The target is a DUF4399 domain-containing protein from Gammaproteobacteria.

Target sequence: MDKTFKVKFGVEGIALAPAGDQTANTGHHHLLIDVDQLPAENLPIPMDANHLHFGKAQTETEVTLTPGKHTLQLELGDKNHVPFNPVIVSKKITVTVK

Starting nanobody, numbered sequentially along its chain: QVKLQQSGGGLVQPGGSLRLSCAASESISSDSYMGWYRQAPGNQRELVATINGDGKAFYADSVKGRFTISRDNAKNTVYLQMNNLEPGDTAVYYCNLYYEAERGENLFYWGQGTQVTVSS

All structures and effects described here are computed predictions, not experimental measurements.

## Round 1: position 101

Ala101Gln is predicted to make no real difference to binding. This CDR3 residue only grazes the target's Lys56, whether it is alanine or glutamine, so the longer polar side chain finds no new partner. The binder's Glu100 slips off target Gly55 at no evident cost. The starting sequence remains the working design.

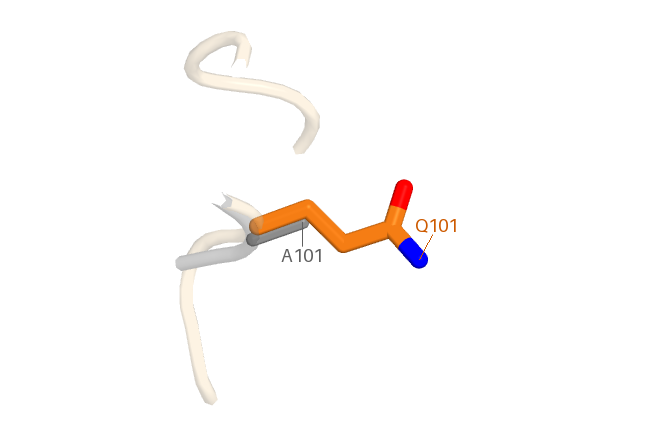
Ala101Gln, with the old side chain in gray and the new in orange; target residues, blue in other close-ups, are too distant to be drawn. Here and below, any dashes link polar atoms that lie close in one sampled model; the description keeps to bonds found in a majority of the models.

## Round 2: positions 33 and 106

If you make Tyr33Leu and Asn106Gln together, predicted binding goes down. Tyr33, in CDR1, rests against the target's Met47 and His81 and hydrogen-bonds to the backbone of its Asn80. Asn106, in CDR3, lies against target Leu52 and His53 and bonds to the His53 backbone. The variant has no reliable pose, so the loss cannot be traced to either replacement. Both are dropped.

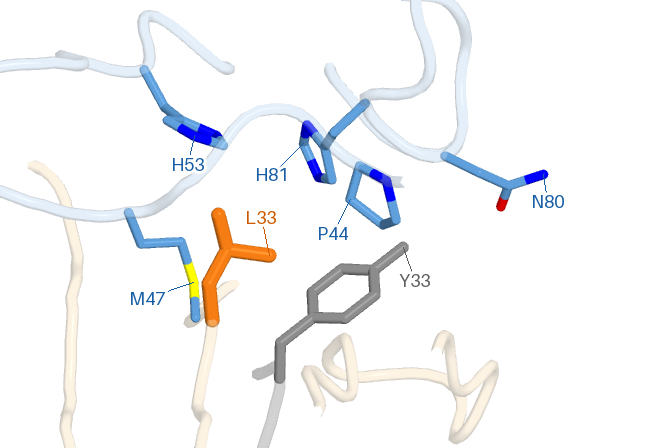
Tyr33Leu, shown with target Pro44, Met47, Asn80 and His81.

## Round 3: position 98

Built from the working design, the Tyr98Trp variant is predicted to bind neither more strongly nor more weakly. Tyrosine at this CDR3 position meets the target's Met47 and His53, and tryptophan also reaches His81. Elsewhere, binder Tyr33 gains target Pro44 while binder Glu100 leaves Gly55. The larger ring seems to fit without helping, and Tyr98 stays.

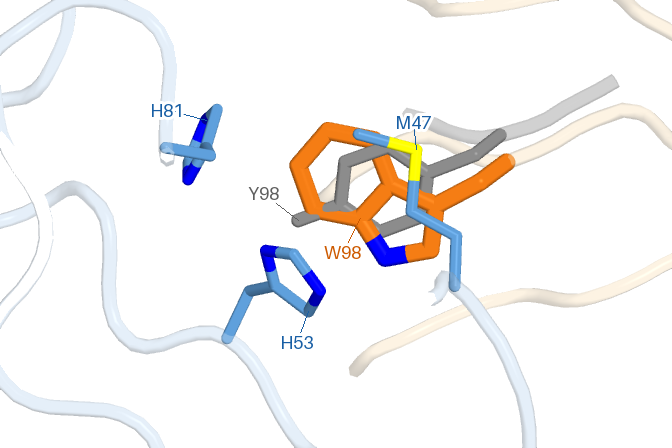
Tyr98Trp beside target Met47, His53 and His81.

## Round 4: position 33

The predicted binding outlook for Tyr33Trp is positive. Tryptophan gives up tyrosine's hydrogen bond to the target's Asn80 backbone, but it keeps Met47 and His81 and now presses against Pro44 and Asn80 too. A broad ring spanning these loop residues appears to be worth more than the bond. Trp33 enters the working design.

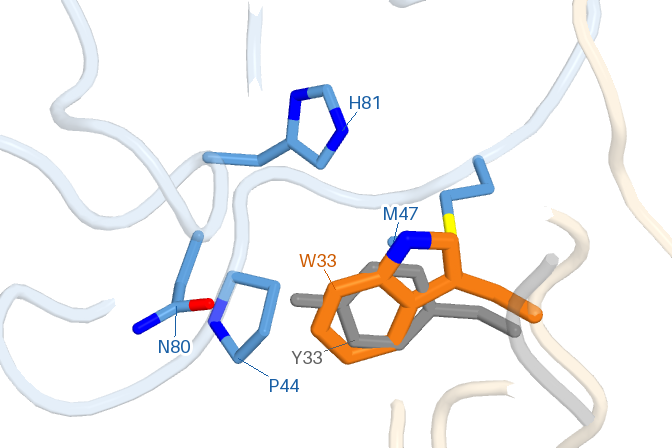
Tyr33Trp among target Pro44, Met47, Asn80 and His81.

## Round 5: position 108

Taken alone, Phe108Ile is expected to bind about as tightly as the working design. The CDR3 phenylalanine covers the target's Met47, Asp48, Ala49 and Leu52, whereas isoleucine reaches only Met47 and Asp48. The ring's wider coverage seems dispensable when a branched hydrophobic side chain takes its place. With nothing gained, the replacement is not kept.

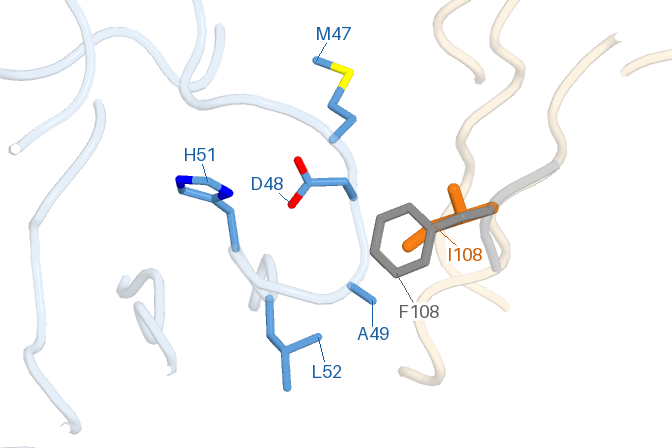
Phe108Ile near target Met47, Asp48, Ala49 and Leu52.

## Round 6: position 102

According to the prediction, Glu102Asp makes the binder no better or worse at holding the target. Both acidic side chains at this CDR3 position merely brush the target's Lys56. Shortening a residue so loosely engaged probably changes little, and Glu102 stays.

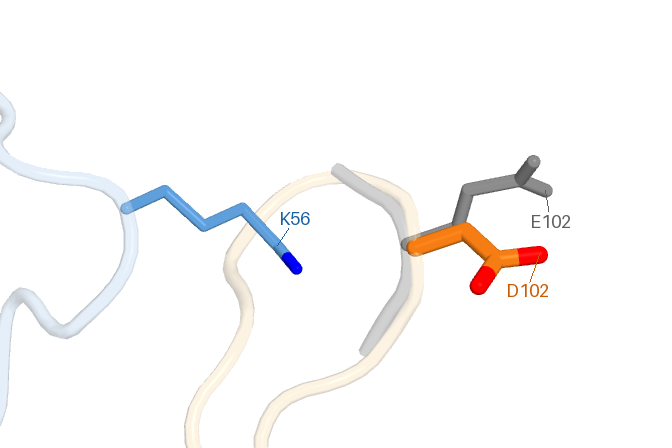
Glu102Asp with target Lys56.

## Round 7: positions 33 and 106

For Trp33Ile with Asn106Gln, the predicted call is much worse. The pair removes the ring that spans target Pro44, Met47, Asn80 and His81, and lengthens the side chain that bonds to the target's His53 backbone. As in round 2, no dependable pose emerges and the two effects cannot be separated. Neither replacement is carried forward.

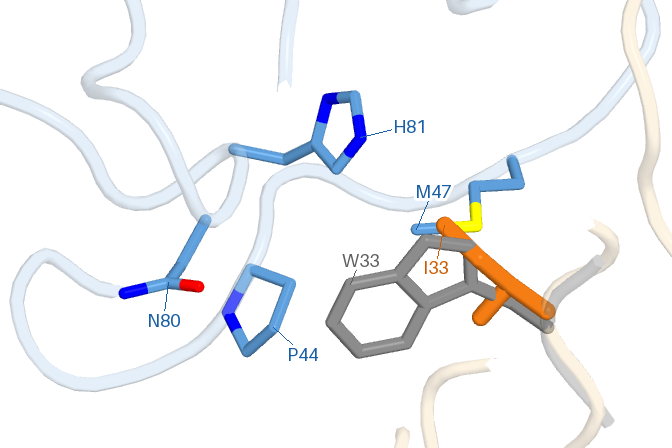
Trp33Ile, shown with target Pro44, Met47, Asn80 and His81.

## Round 8: position 98

If you make Tyr98Phe, predicted binding goes up. Both rings sit against the target's Met47 and His53, so the contacts alone do not explain the gain. Tyrosine's hydroxyl has no evident hydrogen-bond partner on the target, and removing it may spare the cost of burying a polar group. Phe98 joins Trp33 in the working design.

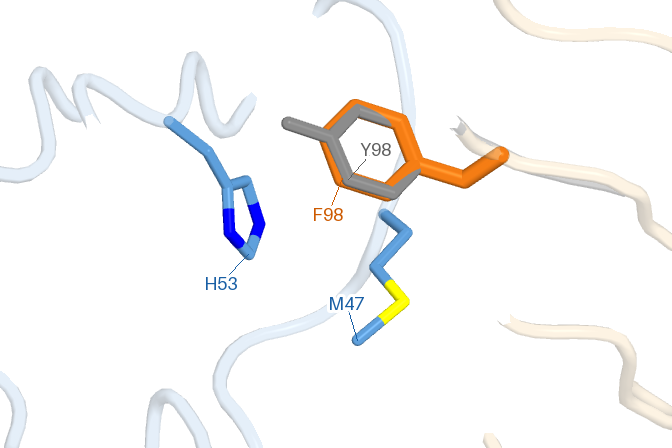
Tyr98Phe against target Met47 and His53.

## Round 9: position 102

The Glu102Gln variant, built from the updated working design, is predicted to be neither the stronger nor the weaker binder. Glutamine skims the target's Lys56 just as glutamate does. Since removing the charge matters as little as shortening the side chain, attraction to this lysine probably contributes little here. Glu102 is retained.

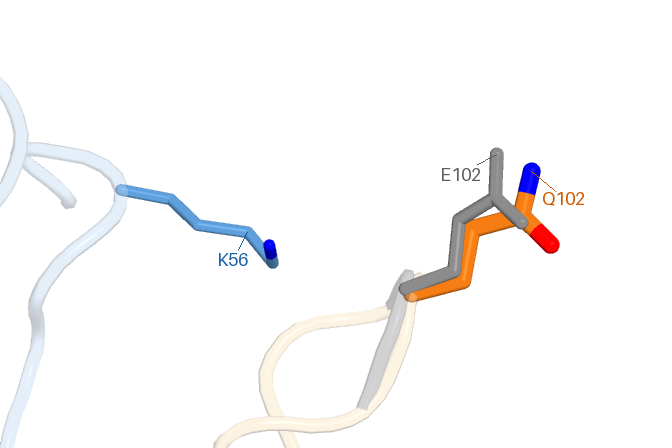
Glu102Gln with target Lys56.

## Round 10: position 50

For Thr50Tyr, the predicted outlook is negative. The small CDR2 threonine touches the target's Pro44. Tyrosine keeps that contact, extends to target Met47 and hydrogen-bonds to its backbone, but the binder's Asn96 loses its own bond to that backbone. The bulky ring may be displacing a better-placed partner, so an added contact need not be a net gain. Thr50 stays.

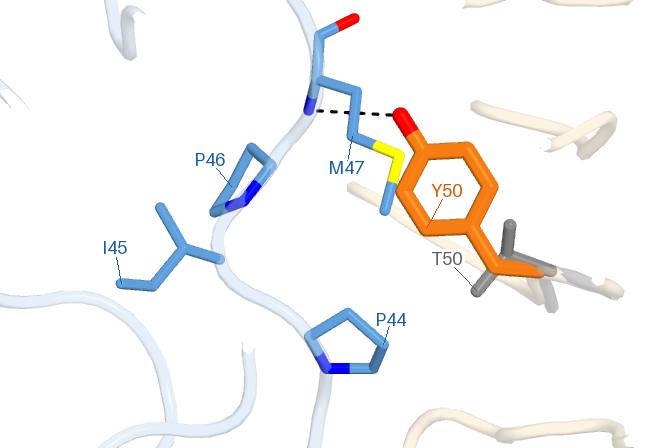
Thr50Tyr alongside target Pro44, Ile45, Pro46 and Met47.

## Round 11: position 98

On its own, Phe98Gly is expected to bind far less tightly than the working design. Without a side chain, the position loses the target's His53 and hardly reaches Met47. The damage spreads: binder Trp33 comes away from Met47, and binder Tyr37 and Asn96 lose their hydrogen bonds to its backbone. The ring probably seats Met47 where these other residues can engage it. Phe98 is kept.

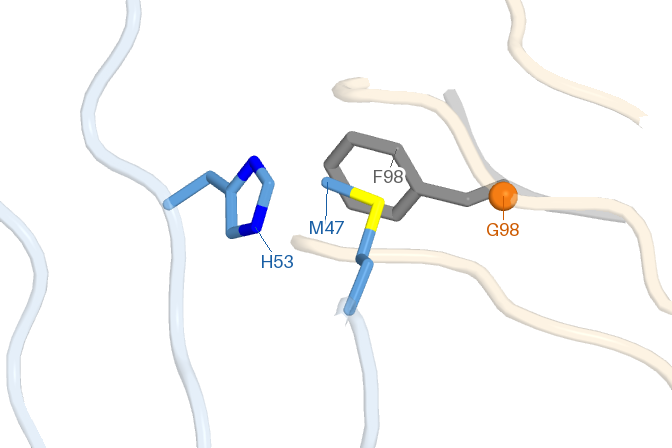
Phe98Gly with target Met47 and His53.

## Round 12: positions 33 and 108

According to the prediction, Trp33Tyr with Phe108Tyr makes the binder worse at holding the target. Tyr33 recovers the bond to the target's Asn80 backbone but no longer covers Pro44. Tyr108 keeps target Asp48 and Ala49 while losing Met47 and Leu52. Binder Glu100, Asn106 and Trp110 also come away from target Phe54, Leu52 and Asp48, respectively. Undoing round 4 plausibly explains some of the loss, though Tyr108's share is unknown. Both are discarded.

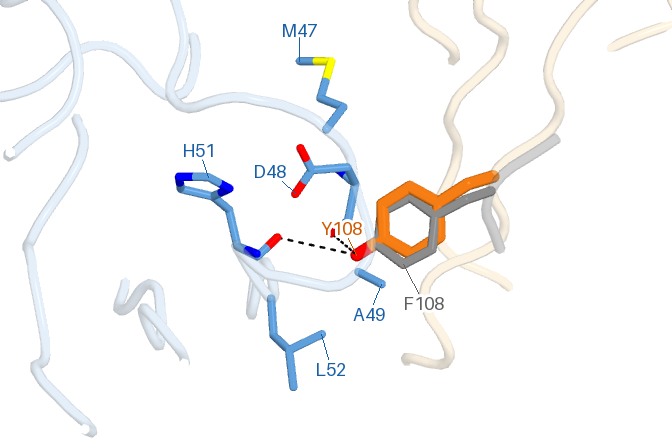
Phe108Tyr near target Met47, Asp48, Ala49 and Leu52.

## Round 13: positions 98 and 108

The predicted call on Phe98Asn with Phe108Ser is much worse. Asn98 still meets the target's Met47 but not His53, and Ser108 keeps only a glancing contact with Met47. As in round 11, binder Trp33, Tyr37 and Asn96 all lose their hold on Met47. Binder Asn106 now touches it, and the binder's Ala101 backbone bonds to target Lys56, but these gains do not compensate. Small polar side chains seem unable to stand in for this pair of rings, and both phenylalanines stay.

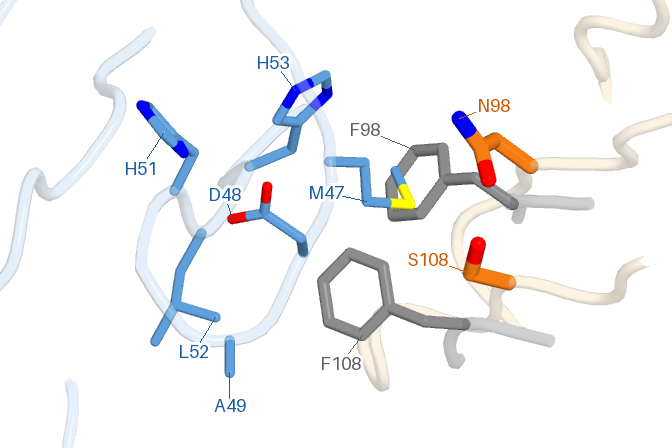
Phe98Asn and Phe108Ser with target Met47, Asp48, Leu52 and His53.

## Round 14: positions 100 and 108

If you make Glu100Ile and Phe108Ile together, predicted binding rises. Glu100, in CDR3, lies along the target's Phe54, Gly55 and Lys56, hydrogen-bonding to the Gly55 backbone and to Gln58. Ile100 keeps only the packing with Gly55 and Lys56. Ile108 touches just target Asp48, and binder Asn106 leaves target Leu52.

These thinner contacts do not explain the improvement, although isoleucine may avoid the cost of stripping water from a charged glutamate. Phe108Ile was neutral in round 5, which hints at position 100, but that was an earlier design and Glu100Ile is never tested alone. Both replacements enter the working design.

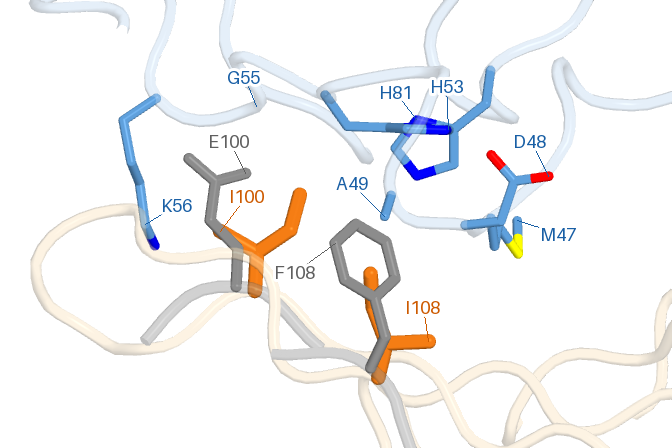
Glu100Ile and Phe108Ile with target Met47, Asp48, Gly55 and Lys56.

## Round 15: position 106

Built from this working design, the Asn106Gln variant is predicted to be by far the weaker binder. Glutamine retains the hydrogen bond to the target's His53 backbone, but its packing shifts from His53 to Leu52. The binder's Gly104 backbone gains a bond to target Gln58, and binder Ile108 reaches target Met47.

Nothing here clearly accounts for so large a drop. Perhaps the extra methylene forces CDR3 to sit awkwardly against the target strand. The result suggests that this replacement also contributed to the losses in rounds 2 and 7. Asn106 stays.

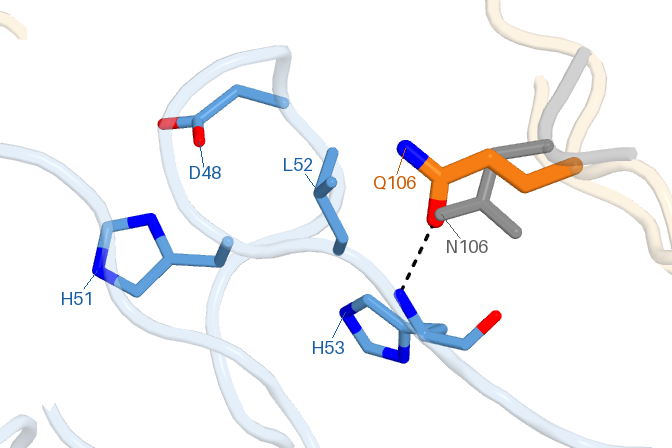
Asn106Gln beside target His51, Leu52 and His53.

## Round 16: position 58

Phe58Met has a negative predicted outlook. The CDR2 phenylalanine rests on the target's Pro44, Asn80 and Val82. Methionine keeps these and adds Leu43, but binder Trp33 loses Pro44. A flat, rigid ring may support this patch better than a flexible chain does, and Phe58 is retained.

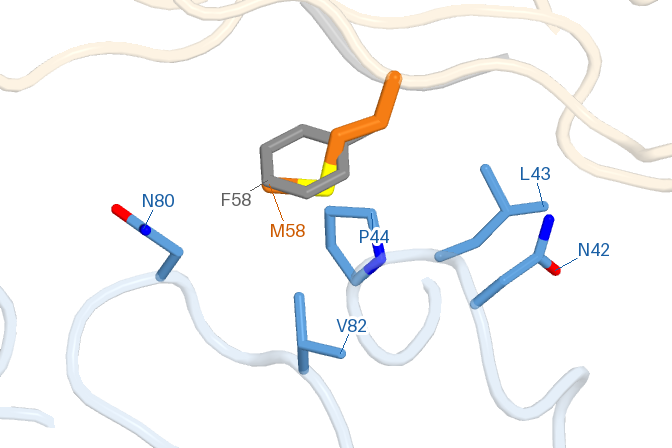
Phe58Met among target Leu43, Pro44, Asn80 and Val82.

## Round 17: position 59

Taken alone, Tyr59Glu is expected to bind about as tightly as the working design. Either CDR2 side chain only grazes the target's Leu43, which the neighboring binder Phe58 now touches too. That a ring can give way to a charge suggests this position is peripheral. The replacement is not adopted.

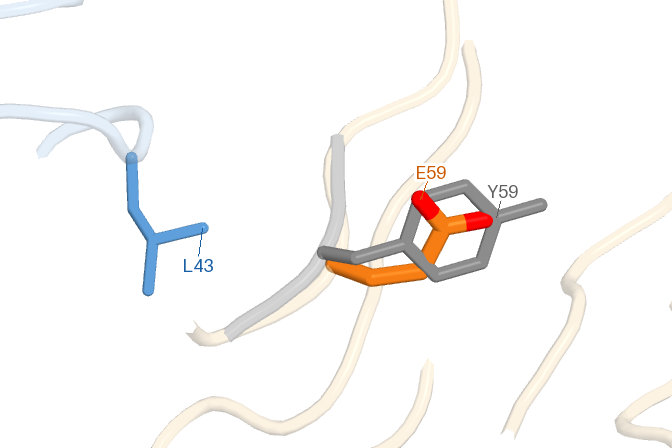
Tyr59Glu near target Leu43.

## Round 18: positions 58 and 108

According to the prediction, Phe58Met with Ile108His makes the binder much worse at holding the target. Met58 meets target Pro44, Asn80 and Val82, and binder Trp33 again loses Pro44. His108 keeps target Asp48 and adds Met47. The drop exceeds that for Phe58Met alone, suggesting that the more polar histidine adds a penalty, at least in this combination. Neither is kept.

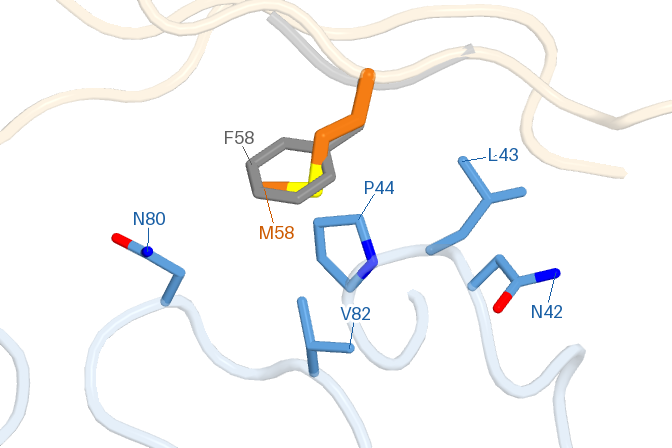
Phe58Met with target Leu43, Pro44, Asn80 and Val82.

## Round 19: position 106

For Asn106Pro, the predicted call is much worse. Asparagine lies against the target's His53 and bonds to its backbone, whereas the proline variant cannot be placed with confidence. Proline has no hydrogen-bond donor and restricts the backbone, either of which could upset the fit to the target strand. Asn106 remains.

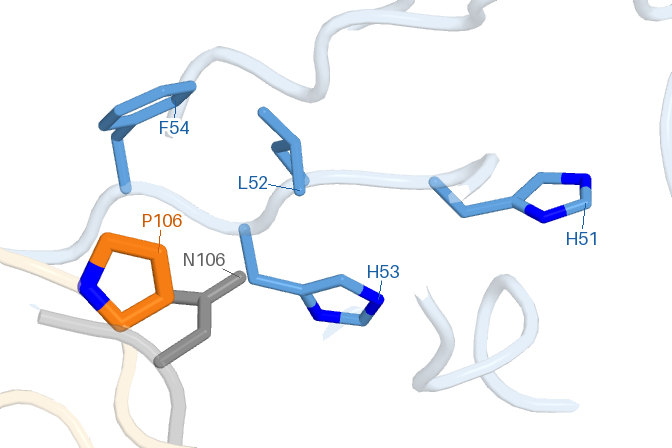
Asn106Pro, shown with target His51, Leu52, His53 and Phe54.

## The resulting design

The best design overall comes from round 14 and carries Tyr33Trp, Tyr98Phe, Glu100Ile and Phe108Ile. It is predicted to bind far better than the starting nanobody, with moderate confidence in the modelled interface.

Final sequence: QVKLQQSGGGLVQPGGSLRLSCAASESISSDSWMGWYRQAPGNQRELVATINGDGKAFYADSVKGRFTISRDNAKNTVYLQMNNLEPGDTAVYYCNLFYIAERGENLIYWGQGTQVTVSS

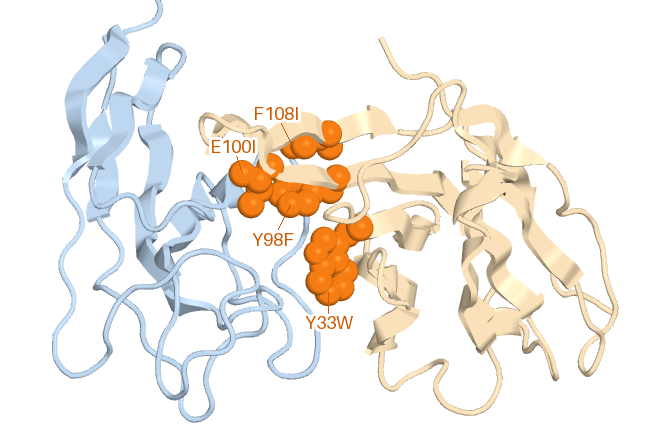
The whole final complex, with the target in pale blue, the binder in pale orange and the side chains that differ from the start as orange spheres.

## What the predictions favor against this target

The interface centers on the target's Met47. The predictions favor flanking it with aromatic binder residues: tryptophan at 33, which also covers target Pro44, Asn80 and His81, and phenylalanine at 98, which also meets target His53. Binder Tyr37 and Asn96 hydrogen-bond to the Met47 backbone, and every variant seen to lose either bond fares worse.

On one side, the target's Pro44, Asn80 and Val82 suit a phenylalanine at binder position 58, with the small Thr50 sharing Pro44. On the other, the target strand at His53 suits asparagine at binder position 106. Isoleucines at 100 and 108 are favored as a pair, against target Gly55, Lys56 and Asp48. Binder positions 59, 101 and 102 tolerate the replacements tried but gain nothing from them.

The predictions argue against removing the ring at 58 or 98, adding a bulky ring at 50, and placing glutamine or proline at 106. Aliphatic residues at 33 and polar ones at 108 also look unpromising, though they appear only alongside other replacements. Overall, the predictions favor well-fitted hydrophobic side chains and preserved hydrogen bonds to the backbone of target Met47 and His53 over simply adding contacts.